# Side-chain swaps in a minibinder for aspartate racemase

The starting design is an 80-residue helical minibinder that lays its first two helices against aspartate racemase from Erwiniaceae. All structures and binding outcomes here are predictions drawn from models of the complex, and none has been measured.

Target sequence: MTNSIGILAGMGPRSTAPFIDMLVSECQSQYGACFDMDFPRMHIISLPTPFWPGQPVDDQAMIAALRSGVRELVQAGVSFIAVPCNLAHNYFSEMEQVAGGIPVLHIAASAVQQIPPPVNYVTLLATEPTLDAGYWQQKLLAEGKQLFDNPQLRSLTTALITSIKQQGYQSETVSRLWQQITGLITENRSGAVLIACTDISPLLDSGEYPFVTIDSAASLAKDVIRRYQQQRQAAGR

Starting design: MKHIDRKILNALPQLQQYIDNGDDWNFERTAKTLIKIVRKFLRDKPGEVTEGLFERLIAYGEELRDLIIEHEIKKKAREQ

Predicted complex (target, then binder):
Amino acid sequence: MTNSIGILAGMGPRSTAPFIDMLVSECQSQYGACFDMDFPRMHIISLPTPFWPGQPVDDQAMIAALRSGVRELVQAGVSFIAVPCNLAHNYFSEMEQVAGGIPVLHIAASAVQQIPPPVNYVTLLATEPTLDAGYWQQKLLAEGKQLFDNPQLRSLTTALITSIKQQGYQSETVSRLWQQITGLITENRSGAVLIACTDISPLLDSGEYPFVTIDSAASLAKDVIRRYQQQRQAAGR
Amino acid sequence: MKHIDRKILNALPQLQQYIDNGDDWNFERTAKTLIKIVRKFLRDKPGEVTEGLFERLIAYGEELRDLIIEHEIKKKAREQ
């Protein structure tokens, strides 16, 4: 199998198409892809998973779904796998195990590298299971960064995710919740906001902010194409 | 220096800052994360625990204990 990319997406389903668009845009910006043959072969699964915001996560059901999706990509012969979902990274070890030596990229590693060096106090917008899993805080600690977190922010973020899933991005409720969240971040003087939920990512287009915004899915897309390009150059020597 | 040392050494000043600011919620969250980090390291990489690292882990544990004691004393004082 030549250099093909495995994408385990669909978490949530509305985030699949934007992520693929990010990958195409990165091909254009990173190496000037123009003609159809300049773009990578991609194997894309939009995988529904048993997650409900604000409810306890069934780890066994999540693991079973993620293992199934990774196994399908392995059977397709992909060179490496990207999973544009932060919640799924709670099970990163389980995905690596099924991948059987095929690399699985880590969404948080990409995002942390984009924090400007002077910024030390950052906010993470994520589902509560993602925050509670601790791997984001661990990545931030490794780089000497401090996480802004509190129960109010968590409650607003969960309500936002739920409203996006139930009402869509055009909802007045979604707009109000987003304004409350960005106001809270500003009031607490957090210098950067990491978006660690692919359902939230489209909201970054809705305004200008007094803090740096870092989308974890966009960061992953950038690293996917960087890795693809590196593998192309190694193979085509 | 290993990633485990760096994570612990970056977390301990944050724990002190949370105590100083009365941020009980984030103290407790971060202390739990630090414990998870150490437990996972010991489970996954026991062969990397040299005599020197063992001594440092003991020292880190004593510092964390002292931070937890200070946290509980100050938290209790605020609740009265």
């Amino acid at each position: 199998m030549t250099n093909s990319i495995g994408i385990l997406a669909g978490m949530g389903p509305r985030s699949t198409a934007p992520f693929i668009d990010m990958l195409v845009s990165e091909c254009q910006s990173q190496y000037g892809a123009c003609f159809d043959m300049d773009f990578p072969r991609m194997h894309i699964i939009s995988l529904p998973t048993p997650f409900w915001p604000g409810q306890p996560v069934d780890d066994q059901a999540m693991i079973a779904a993620l293992r199934s999706g990774v196994r399908e990509l392995v059977q397709a012969g992909v060179s490496f796998i990207a999973v544009p979902c932060n919640l799924a990274h709670n099970y990163f070890s389980e995905m690596e195990q099924v991948a059987g030596g095929i690399p699985v990229l880590h969404i948080a590693a990409s995002a942390v590298q984009q924090i400007p060096p002077p910024v030390n106090y950052v906010t993470l917008l994520a589902t509560e299971p993602t925050l509670d899993a601790g791997y984001w805080q661990q990545k931030l600690l490794a780089e000497g960064k401090q996480l802004f977190d509190n129960p109010q922010l968590r409650s607003l973020t969960t309500a936002l995710i739920t409203s996006i899933k139930q009402q869509g991005y055009q909802s007045e409720t979604v707009s109000r919740l987003w304004q409350q969240i960005t106001g809270l971040i500003t009031e607490n003087r957090s210098g950067a906001v990491l978006i660690a939920c692919t359902d939230i990512s489209p909201l970054l287009d809705s305004g200008e902010y007094p803090f740096v915004t870092i989308d974890s899915a966009a960061s992953l897309a950038k690293d996917v194409i960087r890795r693809y390009q590196q593998q192309r150059q190694a193979a085509g020597r | 220096m290993k990633h485990i040392d760096r994570k612990i050494l970056n977390a301990l000043p944050q724990l002190q800052q949370y105590i100083d600011n009365g941020d009980d919620w984030n103290f407790e969250r971060t202390a739990k994360t630090l414990i998870k980090i150490v437990r996972k390291f010991l489970r996954d990489k026991p062969g990397e625990v040299t005599e020197g690292l063992f001594e440092r882990l003991i020292a880190y544990g004593e510092e964390l204990r002292d931070l937890i004691i200070e946290h509980e004393i100050k938290k209790k004082a605020r609740e009265q």

The binder covers a target helix and the loop that follows it. On binder helix 1, R6, K7, N10 and A11 gather around target L141 and A142, at the end of that helix, while Q14, Q17 and Y18 meet target Q146 in the loop. On helix 2, W25, N26 and R29 surround target D149, and R29, T30 and T33 hydrogen-bond to target Q137. Farther along, binder K36 reaches the backbone of target D132, and binder I37 rests on target Q138.

## Step 1: T30S and I37Q

Swapping T30S and I37Q together gives a much poorer predicted binder than the start. Serine keeps the hydroxyl that T30 offers to target Q137 but lacks its methyl group, and glutamine puts a flexible polar chain where I37 lies against target Q138. The variant cannot be placed reliably on the target. Looser packing along helix 2 is a plausible cause, though the two effects cannot be separated.

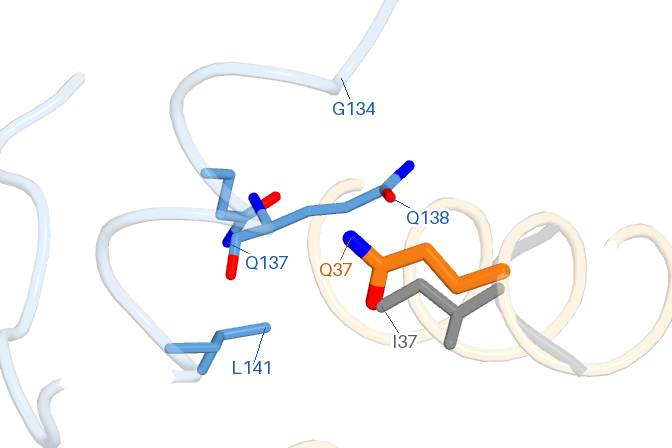
I37Q overlaid on the earlier pose near target G134, Q137, Q138 and L141, with the old side chain gray, the new one orange and target residues blue. Each close-up shows one of several predicted models, with close polar atoms joined by dashes; only those that persist from model to model count as bonds in the text.

## Step 2: R6V and N26H

The pair R6V and N26H is predicted to diminish binding sharply. Both original residues hydrogen-bond to the target's main chain, R6 at A142 and N26 at D149. Valine has no side-chain donor, and histidine presents its nitrogens at different distances and angles from an asparagine amide. Backbone partners have little freedom to adjust, so either swap could explain why the model finds no convincing arrangement.

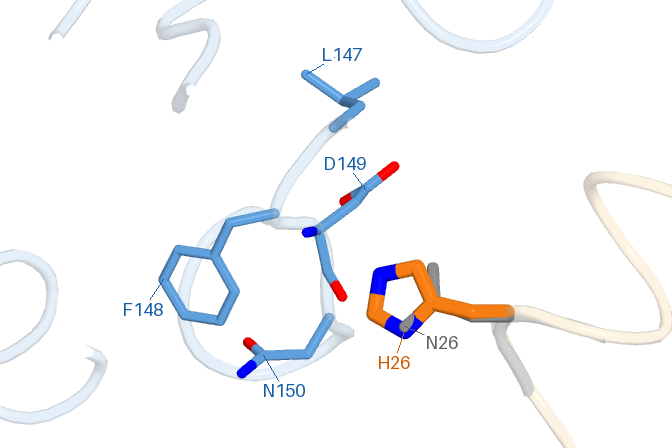
N26H superimposed on the earlier pose, beside target L147, F148, D149 and N150.

## Step 3: Q17R

With Q17R alone, the design is a far poorer predicted binder. Binder Q17 hydrogen-bonds to target Q146, a pairing of neutral amides that can each donate and accept. Arginine is longer and positively charged, and its side chain only donates. It probably suits this partner badly, although its position is too uncertain to tell whether size or charge matters more.

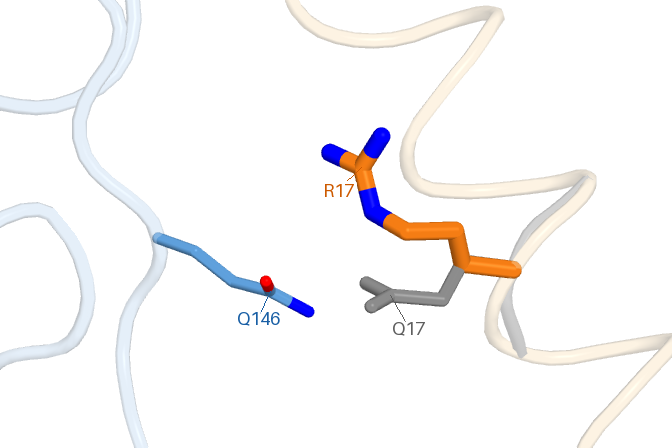
Q17R laid onto the earlier pose, next to target Q146.

## Step 4: R6K and R29N

Combining R6K with R29N is predicted to diminish binding greatly. Binder R29 lies against target D149, forms a salt bridge with it and hydrogen-bonds to target Q137, all hard to reproduce with a short, neutral asparagine. Lysine keeps the charge at position 6 but lacks arginine's broad set of donors for the backbone of target A142. No dependable complex emerges, and either change may contribute.

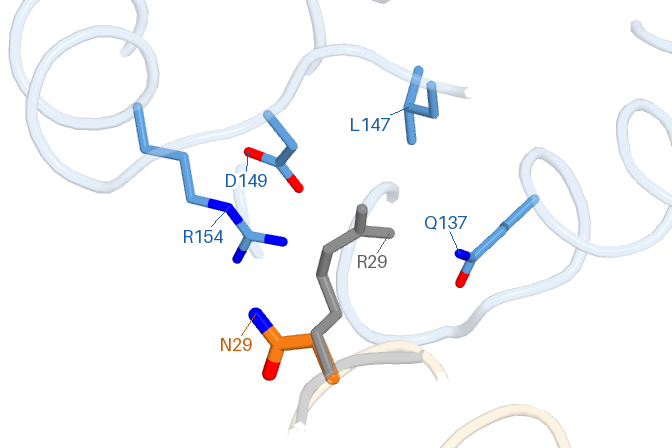
R29N overlaid on the earlier pose, among target Q137, L147, D149 and R154.

## Step 5: R29Q

R29Q by itself makes a much poorer predicted binder. Glutamine can still hydrogen-bond, and it removes a positive charge that sits close to target R154, but it cannot form a salt bridge with target D149. The binder's placement becomes uncertain, which suggests that attraction to the aspartate outweighs any repulsion from the nearby arginine.

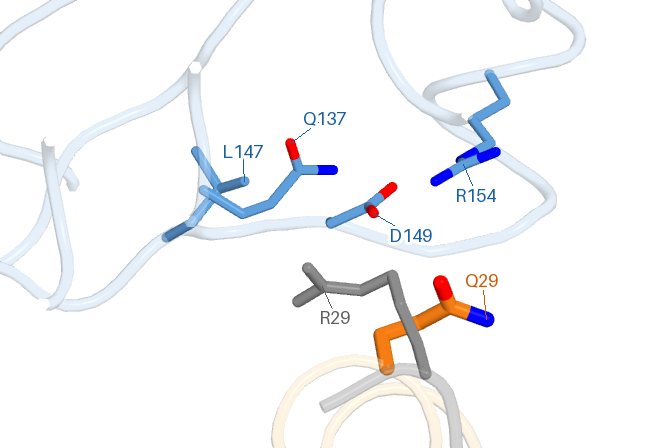
R29Q with target Q137, L147, D149 and R154.

## Step 6: H3E

The swap H3E is predicted to boost binding, and it is carried forward into the working design. H3, near the beginning of binder helix 1, has no lasting contact with the target, and E3 only grazes target A142. So light a touch hardly explains the gain. Glutamate often stabilizes the first turn of a helix through its interaction with the helix dipole, which may help here.

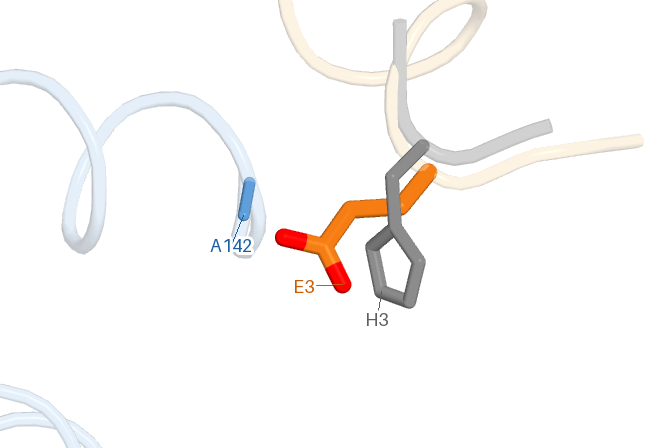
H3E beside target A142.

## Step 7: R6K and Q17L

Adding R6K and Q17L yields a far poorer predicted binder than the new working design. Leucine is about the size of glutamine but cannot hydrogen-bond to target Q146, and lysine may not reproduce the bond from R6 to the backbone of target A142. Helix 1 could thus lose its hold toward both ends, though the model is too unsure of the complex to show it.

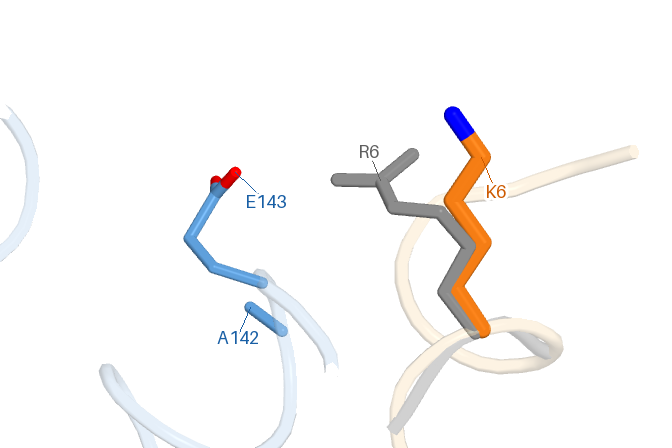
R6K superimposed on the earlier pose, near target A142 and E143.

## Step 8: T33G

T33G is predicted to diminish binding severely. In the middle of binder helix 2, T33 both presses against target Q137 and hydrogen-bonds to it. Glycine removes the side chain and also favors a helix less. Lost packing and a floppier backbone are both reasonable explanations for a variant that no longer has a well-defined seat.

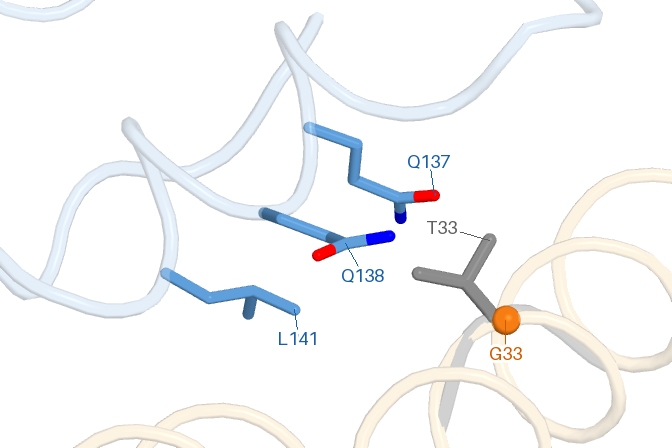
T33G laid onto the earlier pose, facing target Q137, Q138 and L141.

## Step 9: R29Q

Tried now with E3 in place, R29Q again gives a much poorer predicted binder. The working design still pairs R29 with target D149, and the neutral replacement again leaves the docking unresolved. Whatever E3 contributes on helix 1, it apparently cannot make up for that salt bridge.

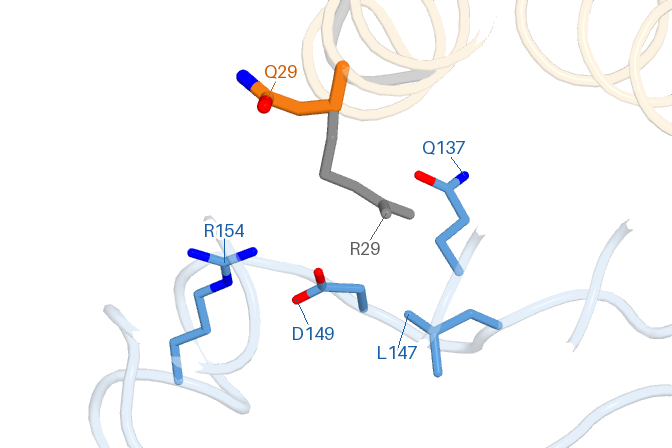
R29Q overlaid on the earlier pose, with target Q137, L147, D149 and R154.

## Step 10: N21K and D66E

Together, N21K and D66E make a better predicted binder, and both join E3 in the working design. Position 21 is on binder helix 1 and position 66 on helix 3, and neither keeps contact with the target before or after the swaps. The contacts therefore offer no explanation. Lysine and glutamate generally favor helices more than asparagine and aspartate do, so a steadier fold is possible, but neither swap can be credited alone.

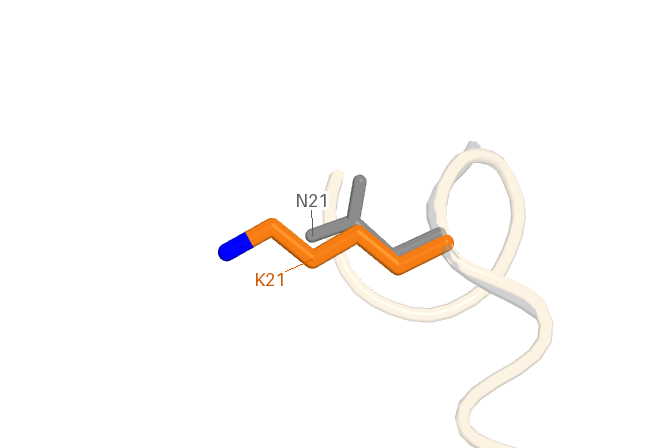
N21K, with no target residue near enough to be drawn.

## Step 11: R29M

R29M is predicted to diminish binding by a wide margin. Methionine is long and flexible but uncharged, and it merely brushes target R154, giving up arginine's contacts with target D149 and Q137. Binder T30 and T33 lose their hydrogen bonds to target Q137 as well. Taken with the glutamine results, this suggests that a long side chain is not enough, and that the charged tip helps hold this stretch of helix 2 in position.

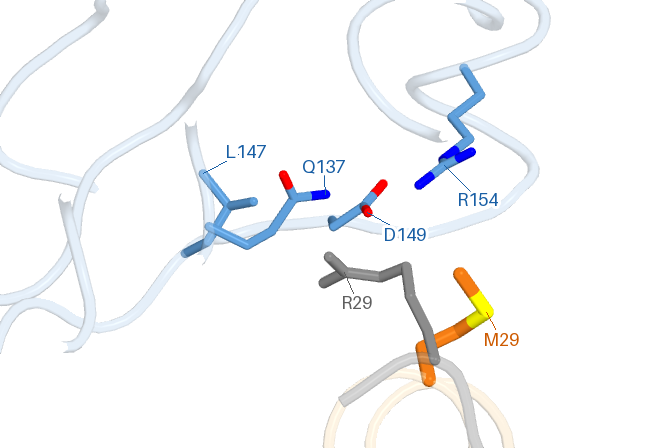
R29M among target Q137, L147, D149 and R154.

## Step 12: Q14E and I37K

The variant carrying Q14E and I37K is a far poorer predicted binder. Binder Q14 lies along target Q146 and hydrogen-bonds to the backbone of target K145. Glutamate has nearly the same shape but no side-chain donor, which would matter if the partner is the backbone carbonyl. Lysine, meanwhile, brings a charge to the spot where nonpolar I37 meets target Q138. With no trustworthy model of this complex, both remain suspects.

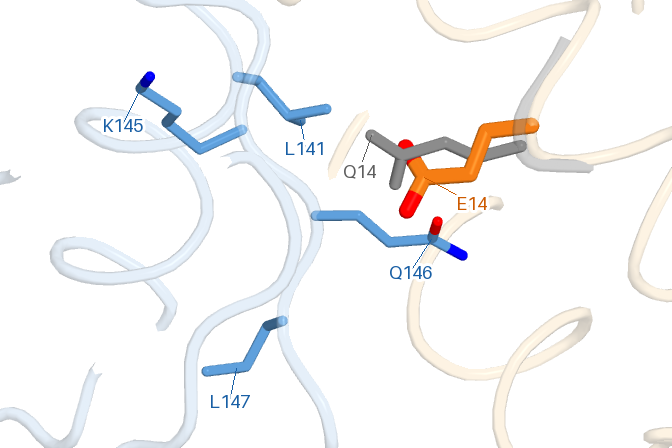
Q14E superimposed on the earlier pose, near target L141, K145, Q146 and L147.

## Step 13: W25Q

On its own, W25Q is predicted to diminish binding drastically. The tryptophan spreads across target D149, N150, P151 and R154, where the loop runs into the next helix. Flat aromatic rings sit well against proline and arginine, and a small, flexible glutamine offers no comparable surface. That loss is the likely reason the binder finds no clear position.

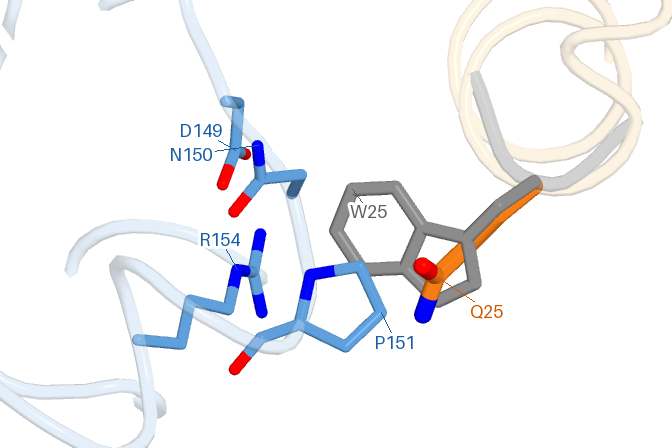
W25Q laid onto the earlier pose, against target D149, N150, P151 and R154.

## Step 14: R6K and Q14E

Pairing R6K with Q14E produces a much poorer predicted binder. Both swaps look conservative, yet each alters a group that bonds to the target's backbone, at A142 and K145 respectively, and the resulting complex is poorly defined. Those bonds may need particular donors in a particular geometry. Neither swap has been tested singly, however, so their separate costs are unknown.

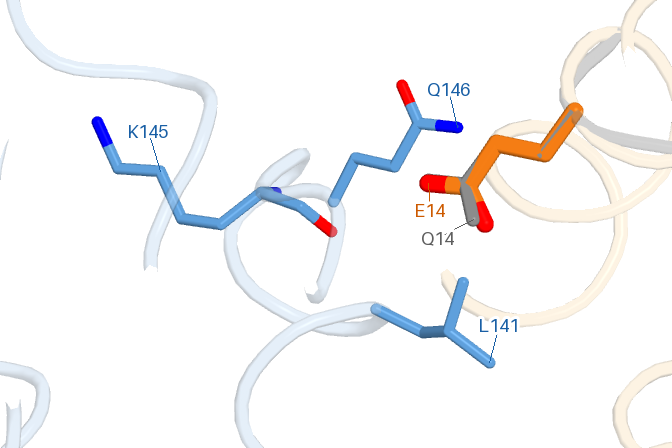
Q14E overlaid on the earlier pose, beside target L141, K145 and Q146.

## Step 15: Q17V

Q17V is predicted to diminish binding, clearly but not drastically. The hydrogen bond to target Q146 disappears, and the short, nonpolar valine makes no consistent contact in its place. Arginine here caused a larger setback, perhaps because it adds bulk and charge where valine simply withdraws, though it was tried on a different working design.

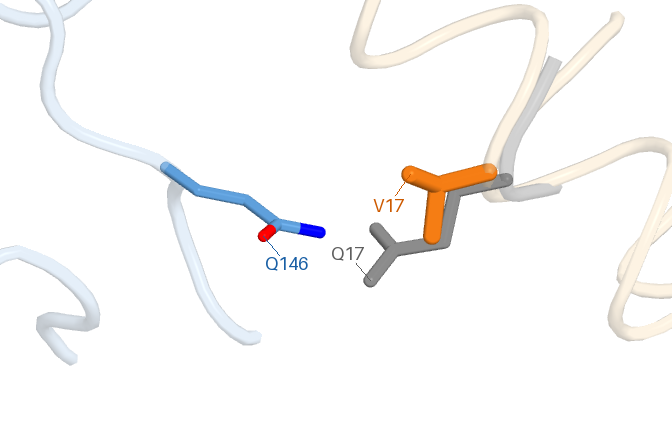
Q17V next to target Q146.

## Step 16: K7V

K7V gives a far better predicted binder and is kept. Valine nestles against target Q138, L141 and A142, the same residues that lysine touches in the working design. A compact nonpolar side chain plausibly suits this largely hydrophobic patch better than a long, charged one.

The neighbors change too. Binder E3 gains a hydrogen bond to target Q138 and a salt bridge with target K139, and binder R6 settles back against target A142. Removing the lysine, one helical turn from E3, may free the glutamate to face the target. Binder T33 loses its hydrogen bond to target Q137 but still leans on it, so that bond appears dispensable.

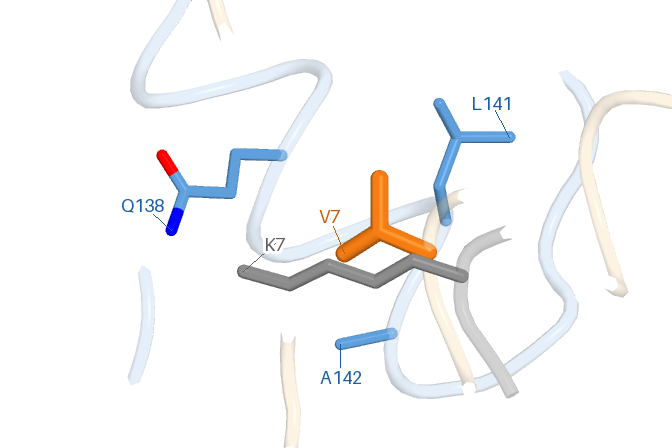
K7V against target Q138, L141 and A142.

## The design with H3E, K7V, N21K and D66E

The best design carries these four swaps and is a far better predicted binder than the start.

Final design: MKEIDRVILNALPQLQQYIDKGDDWNFERTAKTLIKIVRKFLRDKPGEVTEGLFERLIAYGEELRELIIEHEIKKKAREQ

Its interface is modeled with confidence and extends to another target helix. Binder R43 and K45 form salt bridges with target E94 and E96 respectively, and binder D44 hydrogen-bonds to target S93. Back at the main site, binder R6 also pairs with target E143. None of these binder residues differs from the start, and their new contacts cannot be assigned to a particular swap.

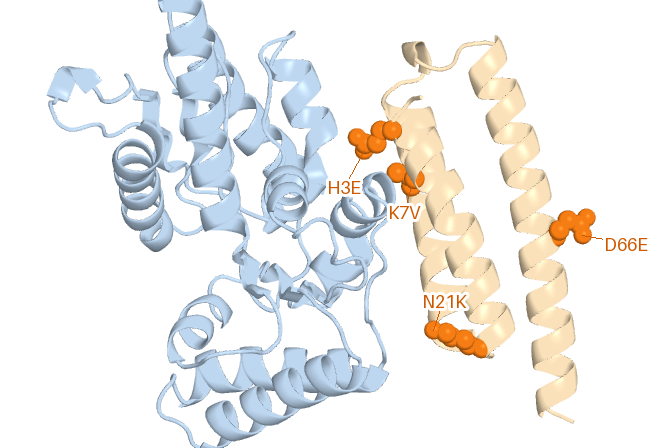
The whole final complex, with the target pale blue, the binder pale orange and the side chains that differ from the start shown as orange spheres.

## What this target wants from a binder

On binder helix 2, the predictions favor a broad aromatic at position 25, over target P151 and its neighbors, and arginine at 29, opposite target D149. They also favor threonine over glycine at 33, against target Q137. On helix 1, they favor glutamine at 17 for target Q146, a compact hydrophobic residue at 7 beside target L141 and A142, and glutamate at 3 within reach of target Q138 and K139. Single swaps support each of these preferences.

The evidence is less direct for keeping binder R6, Q14 and N26, which bond to the target's backbone, and for T30 and I37, because all were changed only in pairs. The same caution applies to adopting K21 and E66 away from the interface.

The predictions argue against neutralizing position 29, shrinking the aromatic at 25, putting glycine at 33, or trading the amide at 17 for arginine or a nonpolar side chain.